Changes to a nanobody against a halocyanin domain-containing protein

The target is a halocyanin domain-containing protein from Halorubraceae.

Target sequence: MTASGLLRRRRFARYAGTALTISLTGCTGGEDESLPESDDTASTAEGLVDRTGQDRVTVEVGAGADGVQFAPAEIRISVGTTVIWEWTGRGGGHNVVEAEGTFVSHEDRGTTDEAGYTFEHMFDETGSYEYVCQPHAKQGMSGSVDVIA

Starting nanobody, numbered sequentially along the chain: QVQLVESGGGLVQAGGSLRLSCAASRRTSFGLNIAWFRQAPGKEREFVAKISGLDDTTTYGDSVKGRFTISRDNAEYLVYLQMDSLKPEDTAVYYCAAGNPFITRFREEDAKYWGQGTQVTVSS

Computed backbone of the complex, before any changes:
Amino acid sequence: MTASGLLRRRRFARYAGTALTISLTGCTGGEDESLPESDDTASTAEGLVDRTGQDRVTVEVGAGADGVQFAPAEIRISVGTTVIWEWTGRGGGHNVVEAEGTFVSHEDRGTTDEAGYTFEHMFDETGSYEYVCQPHAKQGMSGSVDVIA
Amino acid sequence: QVQLVESGGGLVQAGGSLRLSCAASRRTSFGLNIAWFRQAPGKEREFVAKISGLDDTTTYGDSVKGRFTISRDNAEYLVYLQMDSLKPEDTAVYYCAAGNPFITRFREEDAKYWGQGTQVTVSS
């Protein structure tokens, strides 16, 4: 039950360092998943997915049961990684708009609902990059990319 | 990185109209919140109008509501400030500013990018 963050999906604060918020299923009960099955979606906090060391990382646009999610929503990558957003075709029209104008999938502020459409961005500077799907931002359709050296 | 350029300022008689334009150096910035601020001599910078990057919702400062209109031109990648029924107290340097579209109340400290400003002078 759980509030899978039920209402907490909209909270993108990193829990690093703070033991808060519960994933009821003991979430991080195995506090140390020392086994690196990191290719999977295993994450250390709140759904952050570590993809450091990879050259290319894919994020689905239109994920989830209702099709209005990015999956994975929060990722960590190394400088130099290209992220590929790939549309599933679900959830209606989507776009990717970064909060500081660093990248945008549709310069005309348009959207697409075409399955298989892709948008790519190579991250050449460290930092935290937050983005949303404009038409679905109020429904929580957002994500982030944490770029480390 | 993102540079904003205002244009359209000038001298106009009270009661007249003027339209300012704001262009961003990168089209990727067109989806940000875009706002106008103004600063009259000896006064603090004042919020004038904002258009949301997410849904084009507009907000106006009390002193200009009903007289000024902010709008977005997607074909030309411009944001306009139409200023009607101008008064001498509208005399100021007008600045275009841009920032995070996720912020609903867009205040001066929320603006990340600023233009150099354009002078508007309203003669009585």

All structures and binding outcomes here are predictions, with no experimental measurement behind them.

Variant 1. The binder is altered by N100S in CDR3, and its predicted grip on the target loosens. The change trades an amide for a shorter side chain with a hydroxyl. Neither the starting design nor the variant settles into a reliable position on the target, so the decline cannot be traced to a contact.

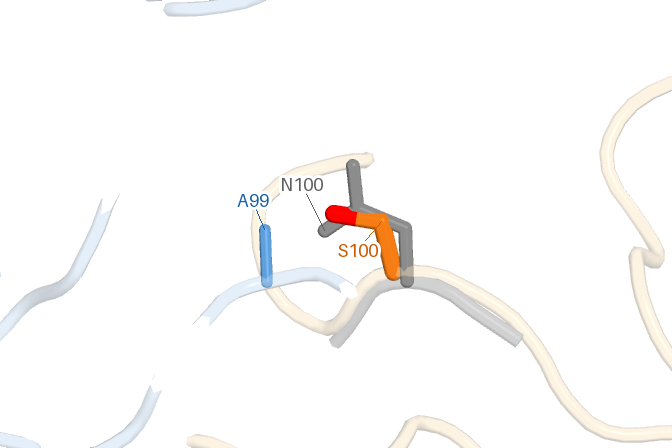
Binder change N100S beside target A99, with the old side chain in gray, the new one in orange and the target in blue. Throughout, dashed lines are the polar contacts of just the one model drawn; the discussion ignores those that don't recur across predictions.

Variant 2. In silico, the affinity of the T28I variant declines relative to the baseline, which is still the starting design. Isoleucine keeps threonine's branched shape at this CDR1 position but has no hydroxyl. The binding mode is uncertain both before and after, leaving the cause open.

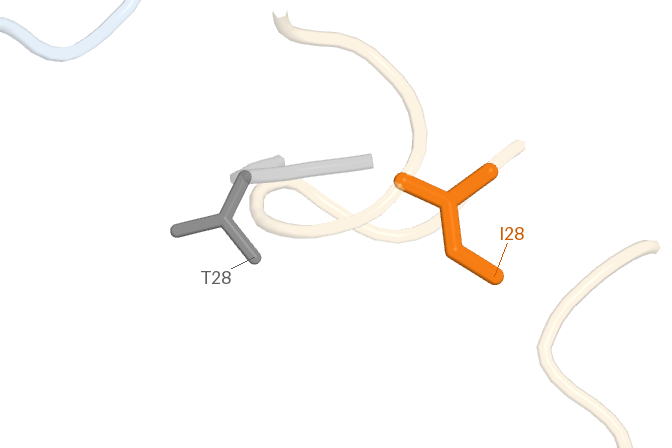
Binder change T28I, with the two designs superimposed and no target residue near enough to draw.

Variant 3. R27H, in the binder's CDR1, is predicted to disfavor binding. A long, positively charged side chain becomes a shorter, mostly neutral ring. Losing a positive charge could matter against an acidic target, but there is no dependable model of the complex to support that reading.

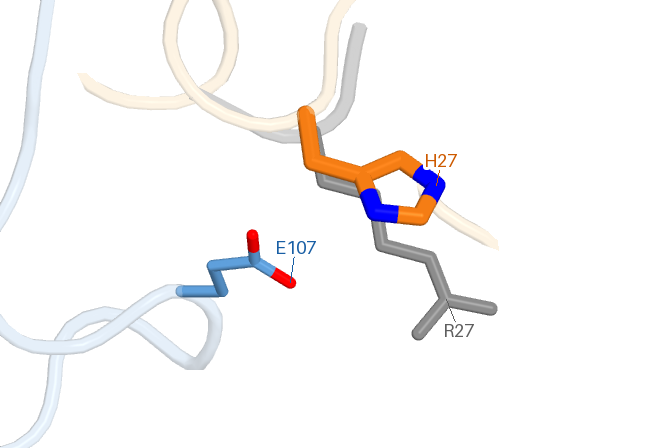
Binder change R27H near target E107.

Variant 4. Computed affinity following G53V turns out lower. Valine adds bulk to the binder's CDR2 and restricts a backbone that glycine leaves flexible. Either effect might be responsible, and the binder's placement remains too uncertain to tell.

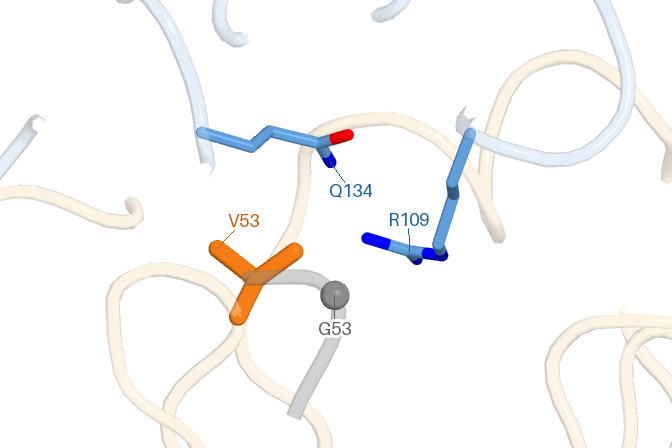
Binder change G53V near target R109 and Q134.

Variant 5. Predicted binding after N33T is stronger. The binder now takes up a definable position on the target, although its new CDR1 threonine makes no consistent contact there. The benefit is presumably indirect: threonine suits extended backbone better than asparagine and may steady the end of the loop. N33T becomes the baseline.

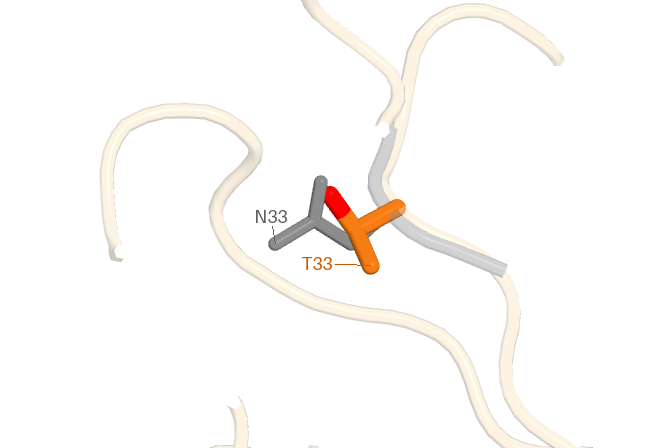
Binder change N33T, with no target residue near enough to draw.

Variant 6. The binder is altered by E108P in CDR3, and its modelled grip loosens sharply. The glutamate has no regular contact with the target, yet with proline the complex can no longer be modelled reliably. Proline removes a charge and a backbone NH while constraining the chain, so it may disturb the shape of the loop.

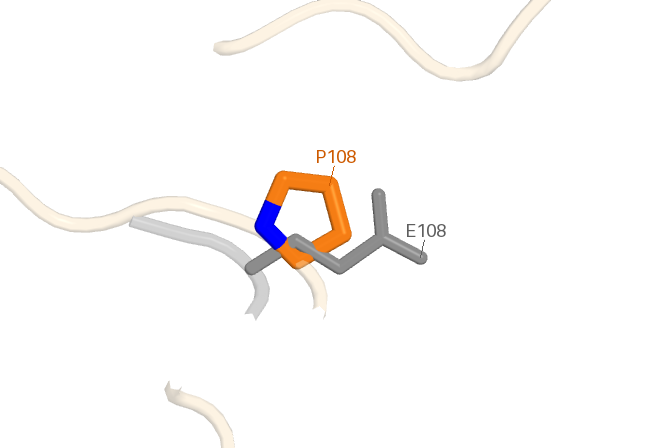
Binder change E108P, with no target residue close enough to be shown.

Variant 7. In silico, the S29L variant's affinity improves greatly over the baseline. The serine in CDR1 only grazes target G101, and the leucine only grazes target E100 and G101. The new contacts come from its neighbors: binder R26 hydrogen-bonds to the backbone of target G101, and binder T28 rests against that same glycine. Leucine therefore seems to help by positioning the loop. S29L joins N33T in the baseline.

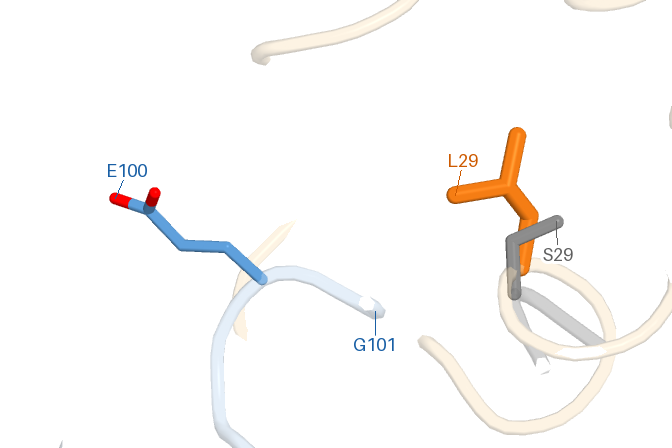
Binder change S29L beside target E100 and G101, with the two designs superimposed.

Variant 8. G53A, in the binder's CDR2, is predicted to disfavor binding strongly. The backbone at this position hydrogen-bonds to target R109 and Q134 with either residue, and the backbone of binder G31 even gains a bond to target Q134. These contacts do not explain the loss. Since valine also fares worse here, the loop may need glycine's small size or its backbone freedom.

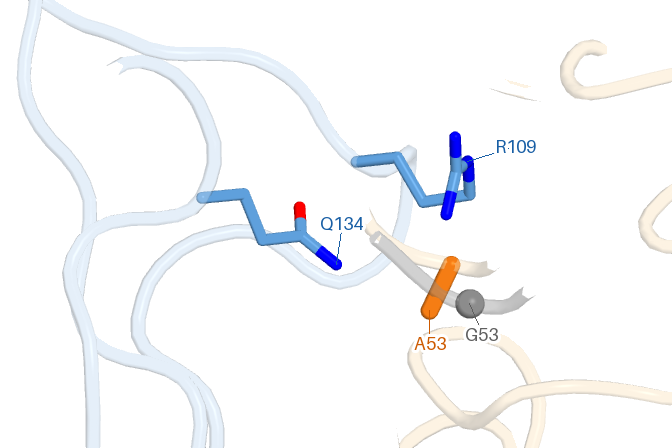
Binder change G53A beside target R109 and Q134.

Variant 9. Computed affinity following G99E turns out much lower. Old and new residues alike merely brush target A99, but the binder shifts on the target, and its G31 gains a backbone hydrogen bond to target Q134. A charged side chain near the base of CDR3 may be hard to accommodate, particularly with target E100 in the vicinity, though no contact shows this directly.

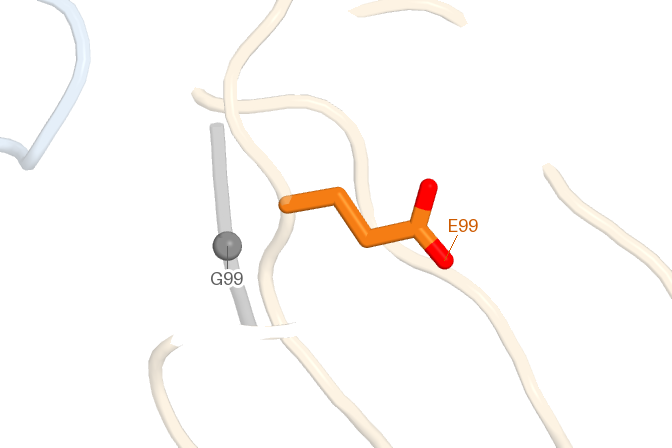
Binder change G99E, with no target residue within drawing range.

Variant 10. Predicted binding after T28I, now made on the N33T/S29L baseline, is much weaker. Here binder T28 has a visible role, hydrogen-bonding to the backbone of target G101 and lying against target G101 and V104. With isoleucine, no reliable binding mode remains. Its side chain cannot form that hydrogen bond, and its extra bulk may also fit poorly.

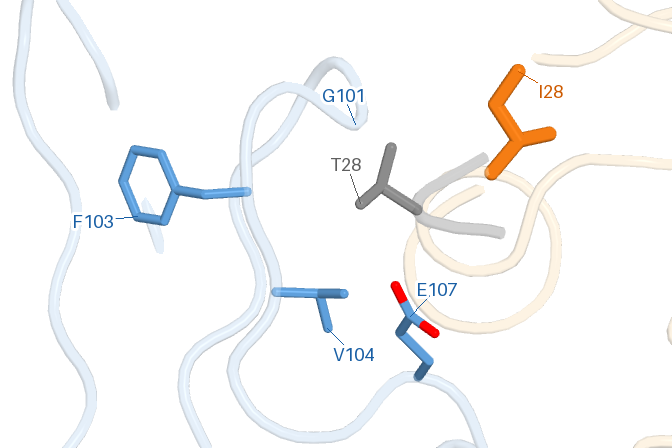
Binder change T28I superimposed on the baseline complex, near target G101, F103, V104 and E107.

Variant 11. The binder is altered by T104L in CDR3, and its predicted grip stays about as it was. Neither threonine nor leucine holds a lasting contact with the target, which may be why a larger, nonpolar side chain matters so little. The baseline keeps threonine.

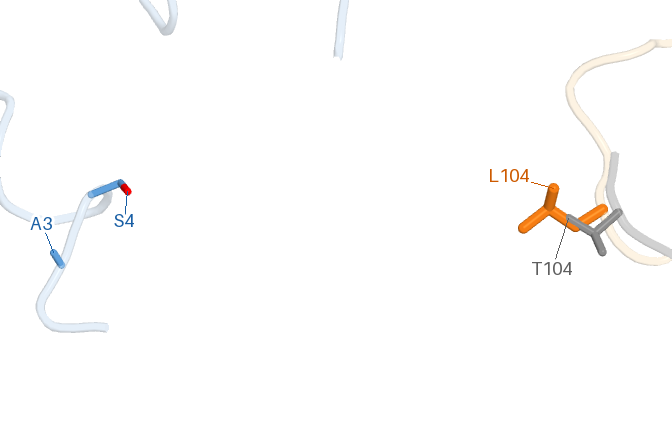
Binder change T104L near target A3 and S4.

Variant 12. In silico, the T28S variant's affinity falls far below the baseline, and the binder again loses its defined position. Serine retains a hydroxyl that could bond to target G101, but lacks the methyl group available for packing against target G101 and V104. Together with T28I, this suggests that the site needs both threonine's hydroxyl and its compact, branched shape.

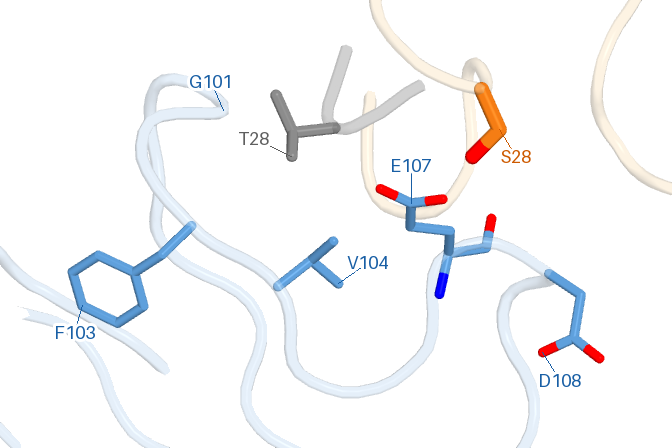
Binder change T28S superimposed on the baseline complex, near target G101, F103, V104, E107 and D108.

Variant 13. P101I, in the binder's CDR3, is predicted to favor binding strongly. Proline sits against target A99; isoleucine keeps that contact and adds a hydrogen bond between the two backbones, plausibly because it has the backbone NH that proline lacks. The binder also shifts. Its N100 now touches target A99 and hydrogen-bonds to target E100, while its framework N74 meets target R109. In exchange, binder R26 loses its hydrogen bond to target G101, and binder T28 and L32 stop packing against that glycine. The new contacts appear to outweigh the lost ones, and P101I enters the baseline.

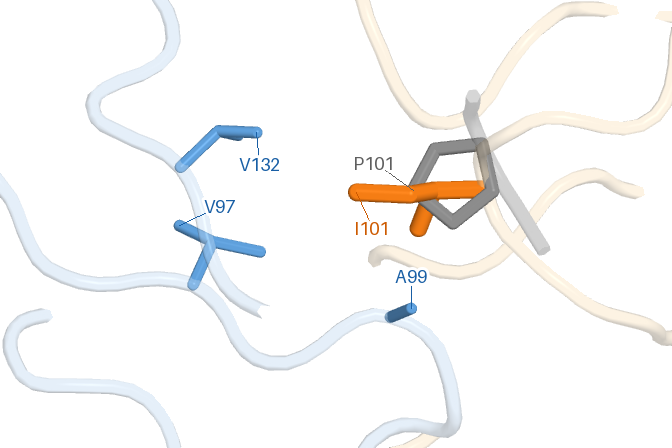
Binder change P101I beside target V97, A99 and V132.

Variant 14. Computed affinity following N100L turns out much lower. Like asparagine, the leucine in CDR3 lies against target A99 and E100, but it cannot supply the hydrogen bond to that glutamate. Binder D55 gains a salt bridge to target K138 and binder I101 reaches target V97, without making up the difference. A nonpolar group probably makes a poor neighbor for a carboxylate that has lost its bonding partner.

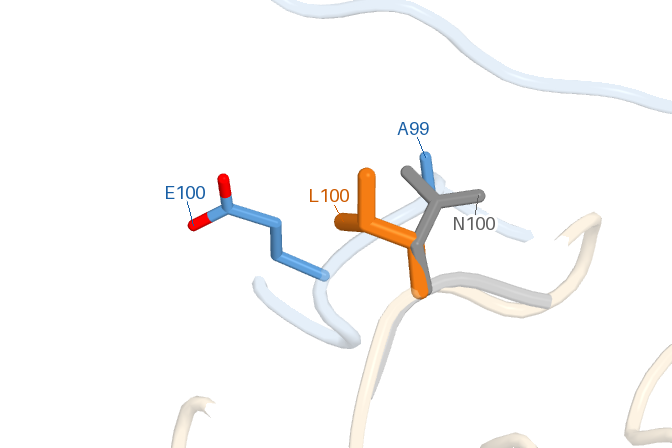
Binder change N100L beside target A99 and E100, with the two designs superimposed.

Variant 15. Predicted binding after F102Y is about the same. The phenylalanine in the binder's CDR3 contacts target A99 and V132, whereas tyrosine contacts target A99 and L7. One nonpolar partner replaces another, which may account for the even result. The baseline retains phenylalanine.

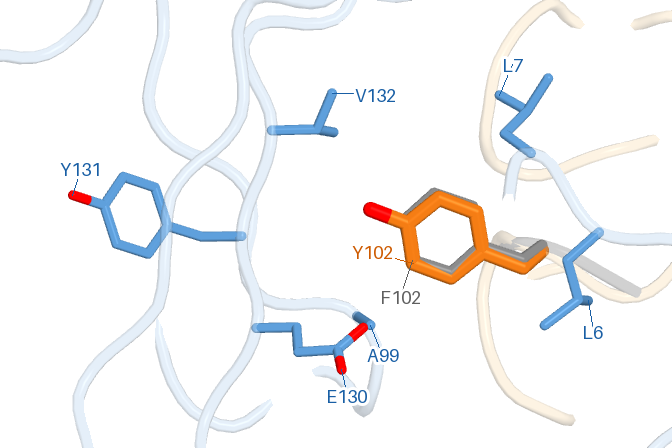
Binder change F102Y among target L6, L7, A99, E130, Y131 and V132, with the two designs superimposed.

Variant 16. The binder is altered by D56L in CDR2, and its modelled grip becomes much looser. Aspartate forms a salt bridge with target R109, while leucine only leans against it. The charge pairing is the likely loss, especially as the positive R72 of the binder's framework also lies close to that arginine.

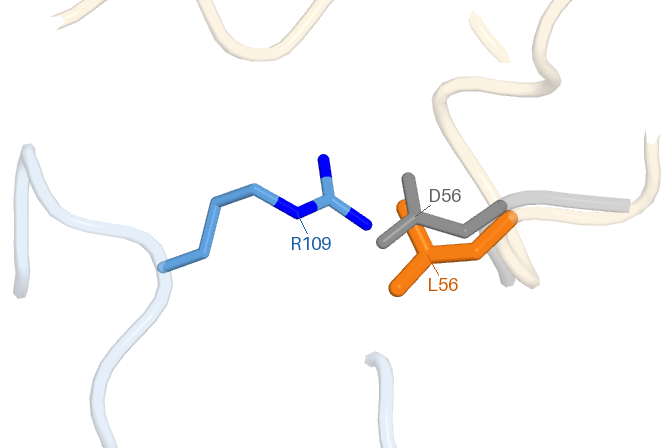
Binder change D56L beside target R109, with the two designs superimposed.

Variant 17. In silico, the N100Y variant's affinity declines steeply relative to the baseline. Tyrosine preserves the packing with target A99 and E100 but makes no hydrogen bond to the glutamate, despite having a hydroxyl. With serine and leucine also faring worse at this binder position, asparagine seems to place a donor at a suitable reach.

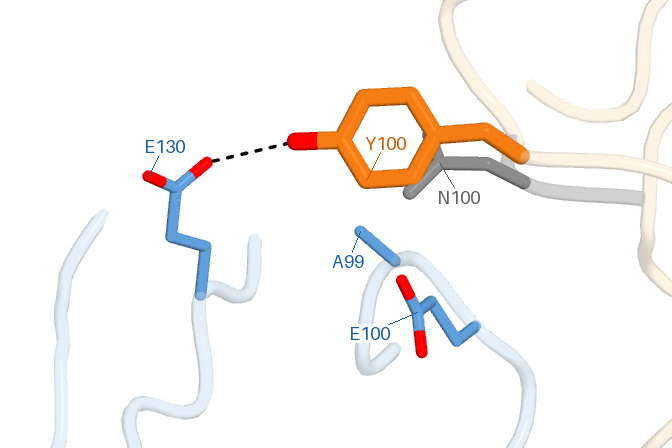
Binder change N100Y near target A99, E100 and E130.

The best design overall is S29L/N33T/P101I. Its predicted binding is far stronger than that of the starting nanobody, and its interface is modelled with confidence.

Final sequence: QVQLVESGGGLVQAGGSLRLSCAASRRTLFGLTIAWFRQAPGKEREFVAKISGLDDTTTYGDSVKGRFTISRDNAEYLVYLQMDSLKPEDTAVYYCAAGNIFITRFREEDAKYWGQGTQVTVSS

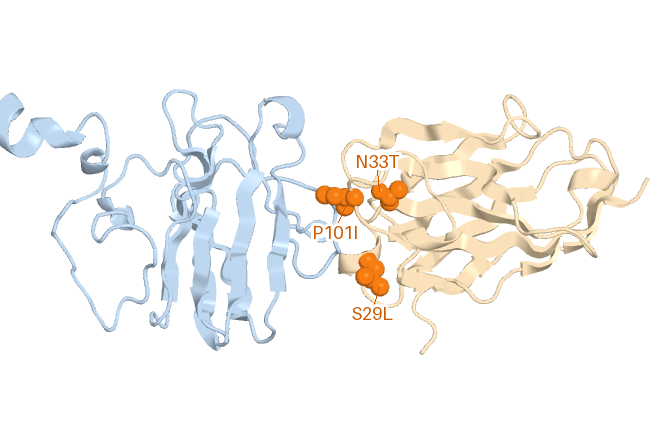
The whole final complex, with the target in pale blue, the binder in pale orange and the side chains that differ from the start as orange spheres.

The predictions favor a binder that engages two mostly loop-borne patches of this target. At target A99 to V104, they favor a nonpolar residue with a free backbone NH at binder 101, asparagine at 100 to bond with target E100, and an aromatic ring at 102, where phenylalanine and tyrosine perform alike. Binder threonine 28 is preferred for bonding to target G101 and packing against target V104. Binder K112 adds a salt bridge to target E100 and binder L32 rests against it, though neither is varied here.

Around target R109, the predictions favor a negative charge at binder 56 and glycine at 53, whose backbone bonds to target R109 and Q134. Binder F30, G31, R72 and N74 also surround this arginine, while binder R27 and Y77 cover neighboring target E107, with Y77 reaching target D108 as well. Leucine at binder 29 and threonine at 33 are favored despite little direct contact, probably because they shape CDR1.

The models argue against adding side chains to binder glycines 53 and 99, putting proline at 108, replacing R27 with histidine, or giving up a well-placed hydrogen bond or salt bridge for packing alone.